# An antibody Fv against an MJ1316 domain protein

The target is an MJ1316 RNA cyclic group end recognition domain-containing protein from a Thermoprotei archaeon. Its site spans strands and neighbouring loops, mixing hydrophobic and charged side chains.

Target sequence: MTCVFYKYVVFRLRDFFNKVIWDPRERPEDYVVIFLSRGAPDDREIVSLKNLIKVYHRGFEIRTESGVKYIPFHRIIRIVNIREGKIIFSSPRLDKRDDEARKG

Starting Fv: VH: QVQLQQSGPDVVRPGVSVKISCKGSGYDFTDFSMHWVKQSHAKSLEWIGVIDAKSGRTKYNQKFKGKAAITVDKSSSTAYLELARLTSEDSAIYYCASIDLDTLEEYWGQGTSVTVSS VL: DIVLTQSPATLSVTPGDSVSLSCRASQTVGIVFHWYQQKSHESPRLLIKYIAFPDSGIPSRFSGSGSGTDFTLSINSVETEDFGMYFCQQAKSYPWTFGAGTKLELK

Folding the sequences together gives this model.
């Protein structure tokens, strides 16, 4: 990932998360985030943005049952609007299910 | 639109094997995981296992290891559940359910009745 | 395995009643918790996904709530087509597990 492309991805995610937290017309509960998590089924976890607390330059904080958790944007595989069944974001690096050459 | 069509009912003798099919249409089969679920008439739903249609990787409920084998044929967009050495305990309705790994949308087949009679 | 305990086993109601179905998990399941409806001779139908989110086409009289280990499906003003079985399910951890179901039936 080039420096320019990386900055674009970070900007887009920051903008999206800020929109969800501050725009009263957004429904945070409509969004789920799928991110890398070793040990979970398929090494992935899913959280609802209903519990979004704060957005940082390179990640976000979310309330879980075990407390507040910081998730870096680079661990995000996908963001889905589950009301509409639509992909909001798919990681160019992590979401390579159509390309089985992840190792090669 | 996504559809899952399962094979028809089977009546079999104890000790034989049965292979149930689940054919998907209306989507790219390799973008989905395929799950199998057992429902006996008097019991709750039991998860058997899952196959990632692209990689062929499986995971099984420990209860069904040695009983169930899940496979796919990508070219026909079909998943299979094979049940070995059938007993009366295996008499049930078997469902396939697919999950779109991109959108998390979920789809169920109509069910396949397996009856093991002596 | 995460055990899901549904109560009551049977709810006998008349149309127009409002009811709540309970499901308790033996450990936390995050948000990956769903409710299914199953009518006689049909496959399970996804009703409420991710605790509180209705699936497409589900009537507004159905709602879900809860967190942690305690979850509730509410039906506001039961209609005759609502009779059948209701199952809760967790999909946070393998193996996926289901509750034993609550039968909603005509009084």
């Amino acid at each position: 990932m080039t420096c320019v492309f990386y900055k674009y991805v970070v900007f887009r995610l920051r903008d999206f998360f800020n929109k969800v937290i501050w725009d009263p017309r957004e429904r945070p509960e409509d969004y789920v985030v799928i991110f890398l998590s070793r040990g979970a089924p398929d090494d992935r976890e899913i959280v609802s943005l209903k519990n979004l607390i704060k957005v940082y330059h390179r990640g976000f904080e979310i309330r879980t049952e075990s407390g507040v958790k910081y998730i870096p944007f680079h661990r995000i595989i996908r963001i889905v609007n589950i009301r509409e069944g639509k992909i909001i974001f798919s990681s160019p690096r992590l979401d390579k299910r159509d390309d089985e050459a992840r190792k090669g | 639109q996504v559809q899952l069509q399962q094979s028809g009912p089977d009546v079999v003798r104890p000790g034989v094997s049965v292979k149930i099919s689940c054919k998907g249409s209306g989507y790219d089969f390799t973008d989905f995981s395929m799950h199998w679920v057992k429902q006996s008439h008097a019991k709750s739903l039991e998860w058997i296992g899952v196959i990632d249609a692209k990689s062929g990787r499986t995971k099984y409920n420990q209860k069904f290891k040695g009983k169930a084998a899940i496979t796919v044929d990508k070219s026909s967009s079909t998943a299979y559940l094979e049940l070995a050495r059938l007993t009366s305990e295996d008499s049930a309705i078997y469902y396939c359910a697919s999950i779109d790994l991109d959108t998390l949308e979920e789809y169920w087949g109509q069910g396949t009745s397996v009856t093991v009679s002596s | 395995d995460i055990v899901l305990t549904q109560s009551p086993a049977t709810l006998s109601v008349t149309p127009g009643d409002s009811v709540s179905l309970s499901c308790r998990a033996s450990q936390t399941v995050g948000i990956v918790f769903h409710w299914y409806q199953q009518k006689s001779h049909e496959s399970p139908r996804l009703l409420i996904k991710y605790i509180a989110f209705p699936d497409s086409g589900i009537p507004s009289r159905f709602s879900g709530s809860g967190s942690g280990t305690d979850f509730t499906l509410s039906i506001n003003s039961v209609e005759t087509e609502d009779f059948g079985m209701y199952f809760c399910q967790q999909a946070k951890s393998y193996p996926w597990t289901f509750g034993a179901g609550t039968k909603l039936e005509l009084k």

Numbering is sequential along each chain, and heavy-chain and light-chain residues belong to the binder. All structures and binding effects are predictions, not measurements, and may be mistaken.

Initially, heavy-chain Asp102 in CDR-H3 forms a salt bridge with target Arg78, while CDR-H2 pairs with target Arg97 and Asp98. Light-chain Ile31 rests against target Ile46, Val47 and Ser48, and CDR-L2 covers target Ile82.

## The edges of the interface

The first candidate changes light-chain alanine 52 to serine in CDR-L2, and the modelled interface improves. Alanine has no stable contact, whereas serine grazes target Lys50, and heavy-chain Lys59 gains a salt bridge with target Asp42. A small hydroxyl may suit this polar edge. This design becomes the incumbent, the basis for further replacements.

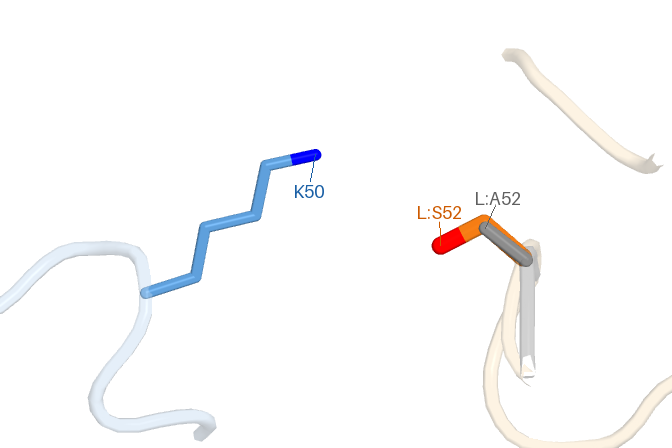
Light-chain alanine 52 to serine beside target Lys50, with the old side chain gray, the new one orange and the target blue. Dashes in these pictures mark polar contacts in a single prediction; the text follows the consensus of the predictions, so the two can differ.

Heavy-chain threonine 103 to isoleucine, light-chain serine 52 to tyrosine and light-chain tyrosine 94 to lysine together come out far behind in the prediction. In the incumbent, the threonine lies against target Gly85, the serine skims target Lys50, and the tyrosine brushes target Pro41 and Asp42. The candidate cannot be placed reliably, and no single replacement can be blamed.

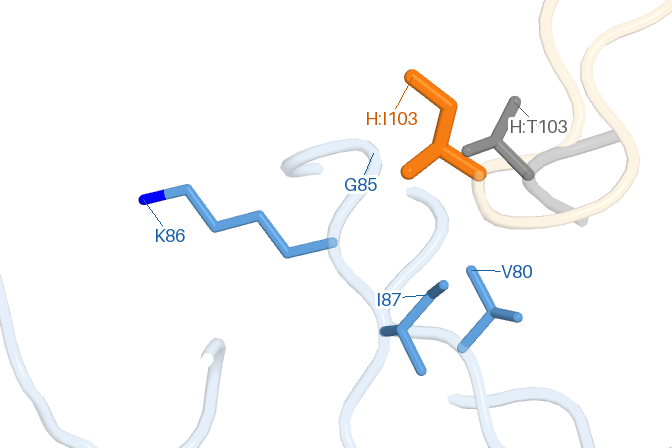
Heavy-chain threonine 103 to isoleucine, with target Val80, Gly85, Lys86 and Ile87.

With light-chain glycine 30 to lysine alone, the modelled interface deteriorates sharply. This CDR-L1 glycine lightly contacts target Glu65, so a positive charge might seem suitable, yet no dependable binding mode emerges. The loop may need glycine's small size or backbone freedom.

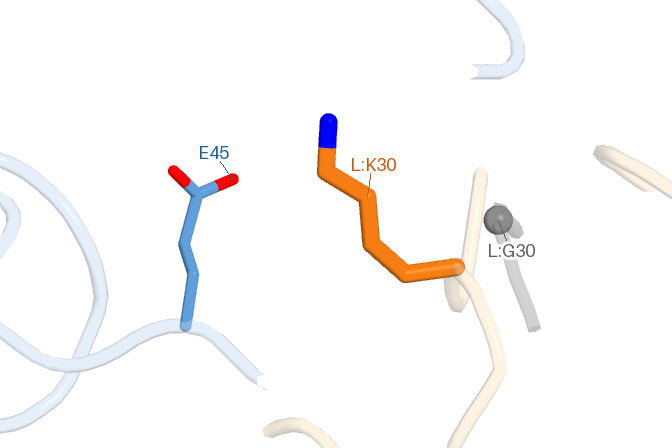
Light-chain glycine 30 to lysine, with target Glu45.

Changing heavy-chain aspartate 31 to valine in CDR-H1 leaves the prediction about level. Either side chain only grazes target Arg97, suggesting that the negative charge contributes little here. The incumbent stays.

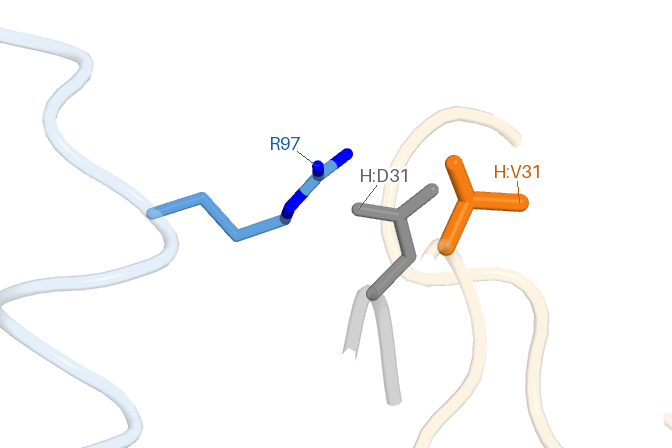
Heavy-chain aspartate 31 to valine, with target Arg97.

A candidate combining heavy-chain phenylalanine 32 to tyrosine, light-chain lysine 92 to isoleucine and light-chain serine 93 to tyrosine falls far behind in the prediction. The phenylalanine has no regular partner, and both original CDR-L3 residues skim target Pro41. Crowding near that proline is possible, but the new complex is too uncertain to show a cause.

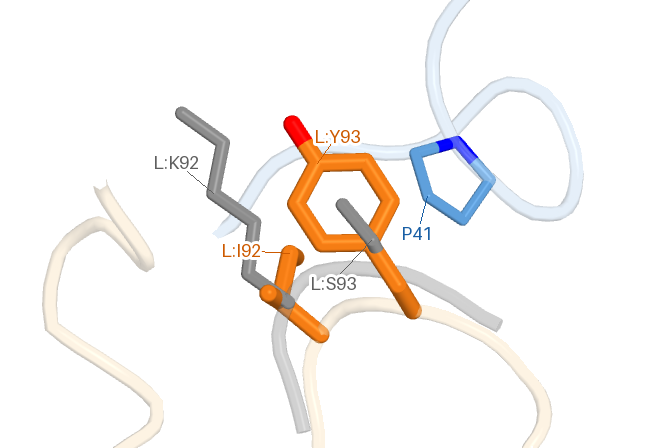
Light-chain serine 93 to tyrosine and lysine 92 to isoleucine, with target Pro41.

## Heavy-chain loops H2 and H3

Heavy-chain leucine 104 to glycine makes the modelled interface deteriorate greatly. The leucine sits against target Ile34, and with glycine the Fv has no reliable placement. The cause could be the lost hydrophobic contact or a more flexible CDR-H3, since removing a side chain also frees the backbone.

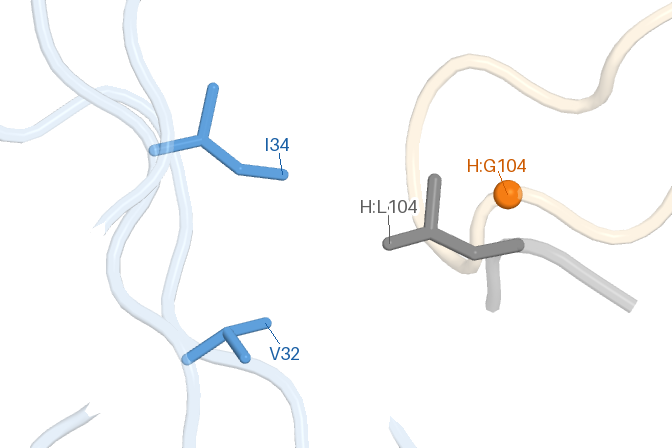
Heavy-chain leucine 104 to glycine, with target Val32 and Ile34.

Pairing heavy-chain lysine 54 to glycine with heavy-chain glutamate 105 to isoleucine puts the candidate behind in the prediction. The CDR-H2 lysine forms salt bridges with target Asp98 and Glu100 and lies against target Arg97 despite their like charges. In a shifted pose, glycine merely brushes target Arg102, and isoleucine loses the glutamate's faint contact with target Gly85. The lost charge pairing is a plausible cause, though neither replacement is isolated.

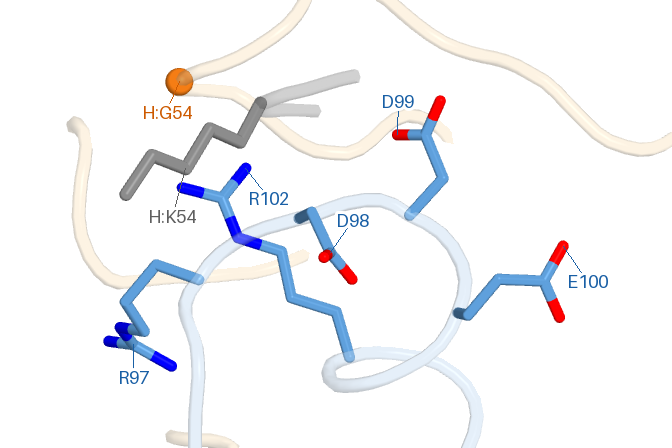
Heavy-chain lysine 54 to glycine, with target Arg97, Asp98, Glu100 and Arg102.

## Light-chain loops L1 and L2

The modelled interface deteriorates severely with heavy-chain lysine 54 to glutamine, light-chain isoleucine 31 to leucine and light-chain phenylalanine 53 to tyrosine. Glutamine removes the charge that pairs with target Asp98 and Glu100, and leucine alters the shape facing target Ile46, Val47 and Ser48. Tyrosine adds a hydroxyl to a ring lying against target Glu29, Asp30, Ile82 and Arg83. The resulting contacts cannot be assigned with confidence.

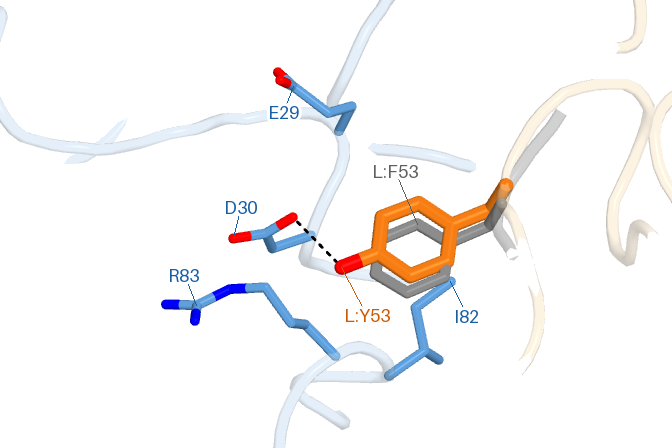
Light-chain phenylalanine 53 to tyrosine, with target Glu29, Asp30, Ile82 and Arg83.

On its own, light-chain phenylalanine 53 to tyrosine comes out roughly even in the prediction and is not kept. The pose shifts, but the ring retains its neighbours and adds a hydrogen bond to target Asp30, without evident gain. The preceding setback therefore probably involves the glutamine, the leucine or the combination.

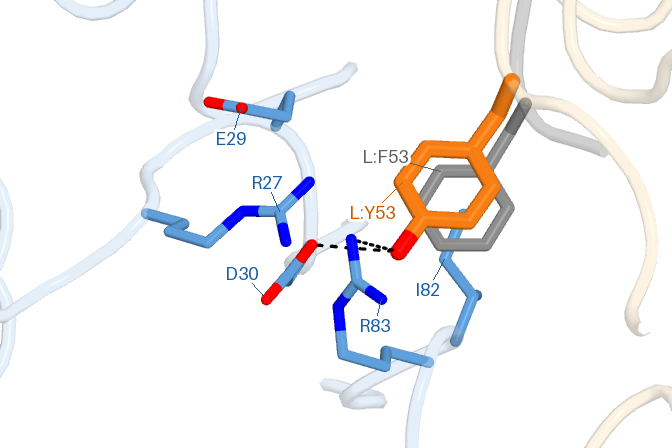
Light-chain phenylalanine 53 to tyrosine, with target Arg27, Glu29, Asp30, Ile82 and Arg83.

## CDR-H3 and the surrounding loops

Heavy-chain aspartate 31 to glycine, heavy-chain leucine 101 to threonine and light-chain glycine 30 to aspartate leave the candidate far behind in the prediction. The original aspartate grazes target Arg97, while the leucine rests on that arginine and makes a backbone hydrogen bond to target Arg78. No trustworthy pose remains. A need for glycine at light-chain position 30, near target Glu65, would fit both this result and the lysine result, but the heavy-chain replacements may contribute.

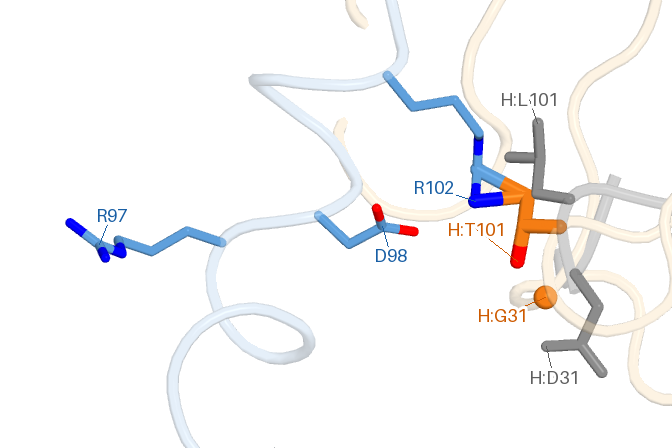
Heavy-chain leucine 101 to threonine and aspartate 31 to glycine, with target Arg97, Asp98 and Arg102.

With light-chain lysine 92 to arginine, the modelled interface improves. Lysine only skims target Pro41, whereas arginine settles against it and forms a salt bridge with target Glu45. The pose shifts, and heavy-chain Glu105 closes on target Gly85. Because the charge is unchanged, arginine's reach and flat guanidinium group probably explain the gain. The replacement is carried forward.

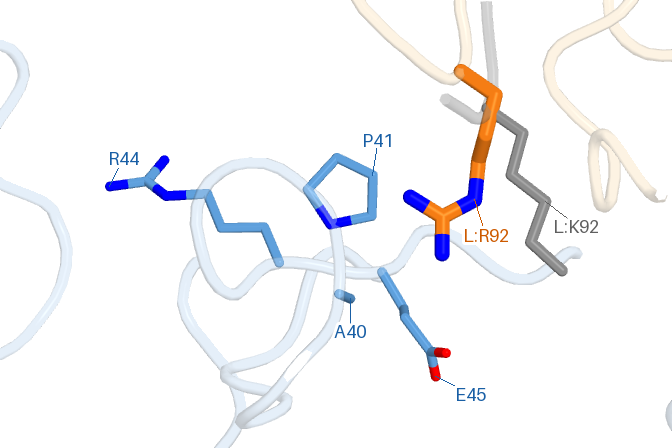
Light-chain lysine 92 to arginine, with target Pro41, Arg44 and Glu45.

A candidate with heavy-chain phenylalanine 32 to tyrosine, leucine 101 to valine and leucine 104 to arginine comes out far ahead in the prediction and becomes the incumbent. The new residues touch little. Tyrosine grazes target Arg97, valine trades the backbone bond to target Arg78 for slight contact with target Arg44, and arginine gives up light contact with target Val32 and Ile34.

The pose shifts, however. Heavy-chain Asp100 gains a salt bridge with target Arg78, and heavy-chain Asp102 meets target Ile34 and pairs with target Arg44. The charge of heavy-chain Lys54 no longer sits close to target Arg97, while heavy-chain Glu105 and light-chain Ile31 lose their packing against target Gly85 and Val47, respectively. The replacements may jointly reseat CDR-H3. Since leucine 104 is dispensable here, the earlier glycine may have disturbed mainly the loop's shape.

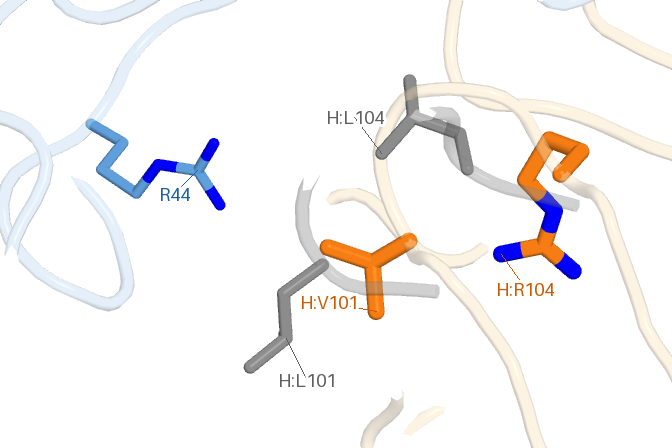
Heavy-chain leucine 101 to valine and leucine 104 to arginine, with target Arg44 and the old binder laid onto the new pose.

Under heavy-chain tyrosine 32 to isoleucine, heavy-chain threonine 103 to proline and light-chain tyrosine 94 to phenylalanine, the modelled interface deteriorates steeply. The incumbent's threonine nestles against target Val80, Gly85 and Ile87, its heavy-chain tyrosine grazes target Arg97, and its light-chain tyrosine rests on target Asp42. Proline could distort CDR-H3, but the candidate's placement is too doubtful to confirm this.

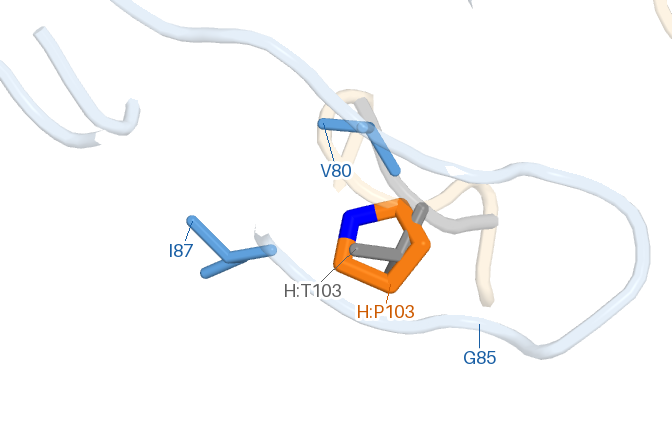
Heavy-chain threonine 103 to proline, with target Val80, Gly85 and Ile87.

Changing heavy-chain aspartate 102, light-chain threonine 28 and light-chain tyrosine 50 each to asparagine leaves the design far behind in the prediction. These replacements remove the charge that pairs with target Arg44 and Arg78, alter a hydrogen-bond partner of target Glu65, and take a ring away from target Ile82. Any of these could matter, and no reliable pose distinguishes them.

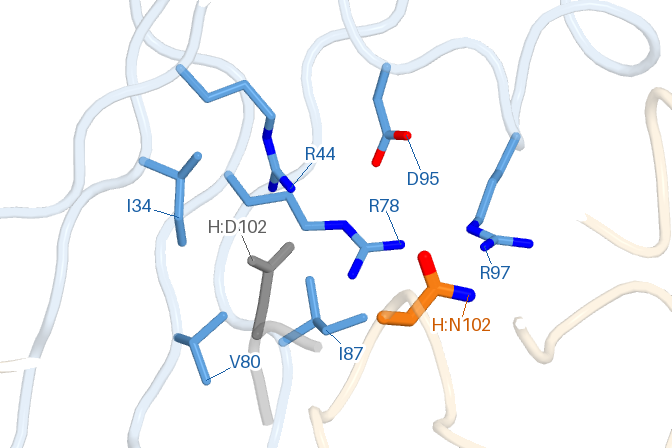
Heavy-chain aspartate 102 to asparagine, laid onto the earlier pose, with target Ile34, Arg44, Arg78 and Val80.

The modelled interface improves with heavy-chain arginine 57 to lysine and light-chain phenylalanine 53 to histidine, and both are kept. Neither residue at the CDR-H2 position steadily contacts the target. Histidine stays against target Ile82 and Arg83, leaves target Glu29 and hydrogen bonds to target Asp30. Tyrosine makes that bond without benefit in an earlier incumbent, so the smaller ring may matter, although histidine is not tested alone.

Elsewhere, light-chain Ile31 regains target Val47 and light-chain Lys49 settles against target Ile82. Heavy-chain Asp100 loses its salt bridge, heavy-chain Thr103 leaves target Ile87, and heavy-chain Lys54 again nears the like charge of target Arg97.

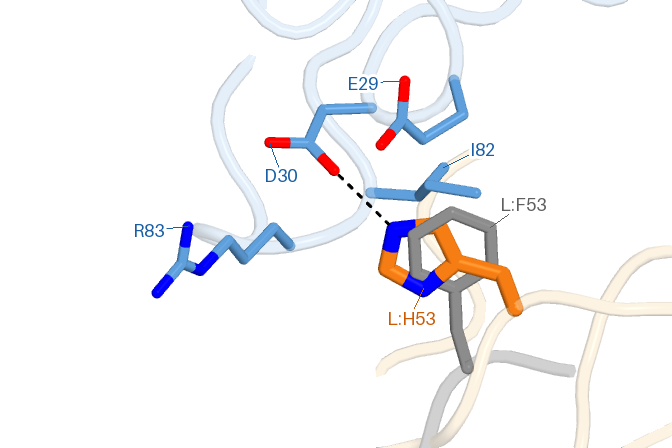
Light-chain phenylalanine 53 to histidine, with target Glu29, Asp30, Ile82 and Arg83.

Heavy-chain tyrosine 32 to proline, heavy-chain aspartate 102 to leucine and light-chain lysine 49 to glutamate come out far behind in the prediction. The tyrosine by now has no lasting contact, but the aspartate pairs with target Arg44 and Arg78, as leucine cannot. Glutamate reverses the charge of a framework lysine that hydrogen bonds to the backbone of target Ile82. Without a dependable pose, these likely costs cannot be separated from backbone strain caused by proline.

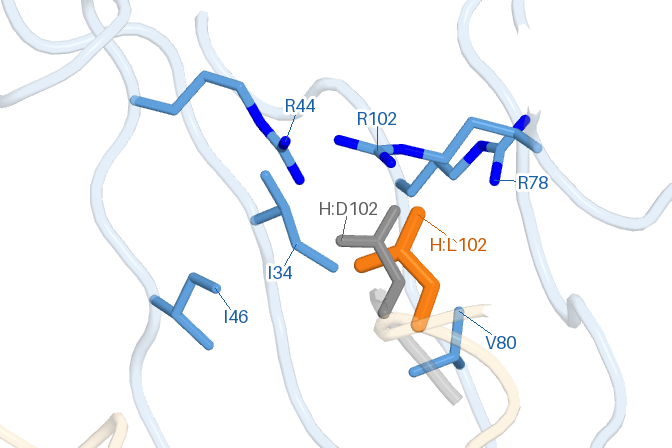
Heavy-chain aspartate 102 to leucine, laid onto the earlier pose, with target Ile34, Arg44, Arg78 and Val80.

## The whole interface

The best design carries heavy-chain Tyr32, Lys57, Val101 and Arg104 with light-chain Ser52, His53 and Arg92. It comes out far ahead of the start in the prediction, with a confidently modelled interface.

Final Fv: VH: QVQLQQSGPDVVRPGVSVKISCKGSGYDFTDYSMHWVKQSHAKSLEWIGVIDAKSGKTKYNQKFKGKAAITVDKSSSTAYLELARLTSEDSAIYYCASIDVDTREEYWGQGTSVTVSS VL: DIVLTQSPATLSVTPGDSVSLSCRASQTVGIVFHWYQQKSHESPRLLIKYISHPDSGIPSRFSGSGSGTDFTLSINSVETEDFGMYFCQQARSYPWTFGAGTKLELK

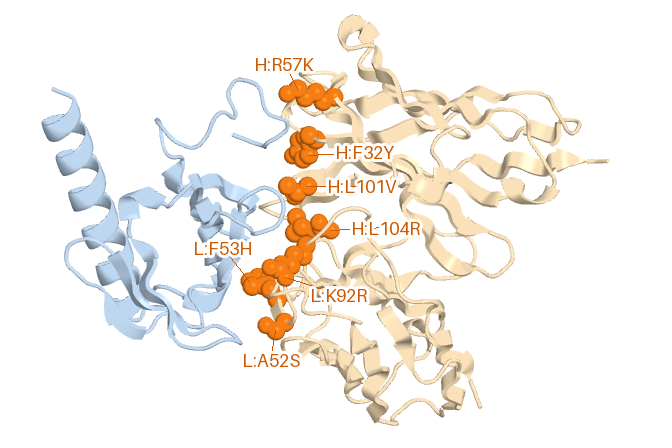
The final complex, with the target pale blue, the binder pale orange and side chains that differ from the start as orange spheres.

In CDR-H3, the predictions favor an acidic heavy-chain Asp102 that pairs with target Arg44 and Arg78, and a compact heavy-chain Thr103 against target Val80 and Gly85. Heavy-chain Tyr32, Val101 and Arg104 are favored as a set, apparently for positioning that loop, while heavy-chain Lys54 supplies a long side chain alongside target Arg97.

Across the rest of the site, they favor hydrophobic light-chain Ile31 and Val32 over target Ile46, and light-chain Lys49 and aromatic Tyr50 around target Ile82. Light-chain Thr28 and Gly68 hydrogen bond to target Glu65. The preferred edge residues are a small polar light-chain Ser52, a polar ring at light-chain position 53 beside target Asp30, and light-chain Arg92 against target Pro41.

The predictions disfavor lysine in place of light-chain Gly30, and glycine at heavy-chain position 104. Less certainly, because the evidence comes from combined replacements, they also disfavor proline at heavy-chain positions 32 and 103, removing the charge of heavy-chain Asp102 or Lys54, and reversing that of light-chain Lys49.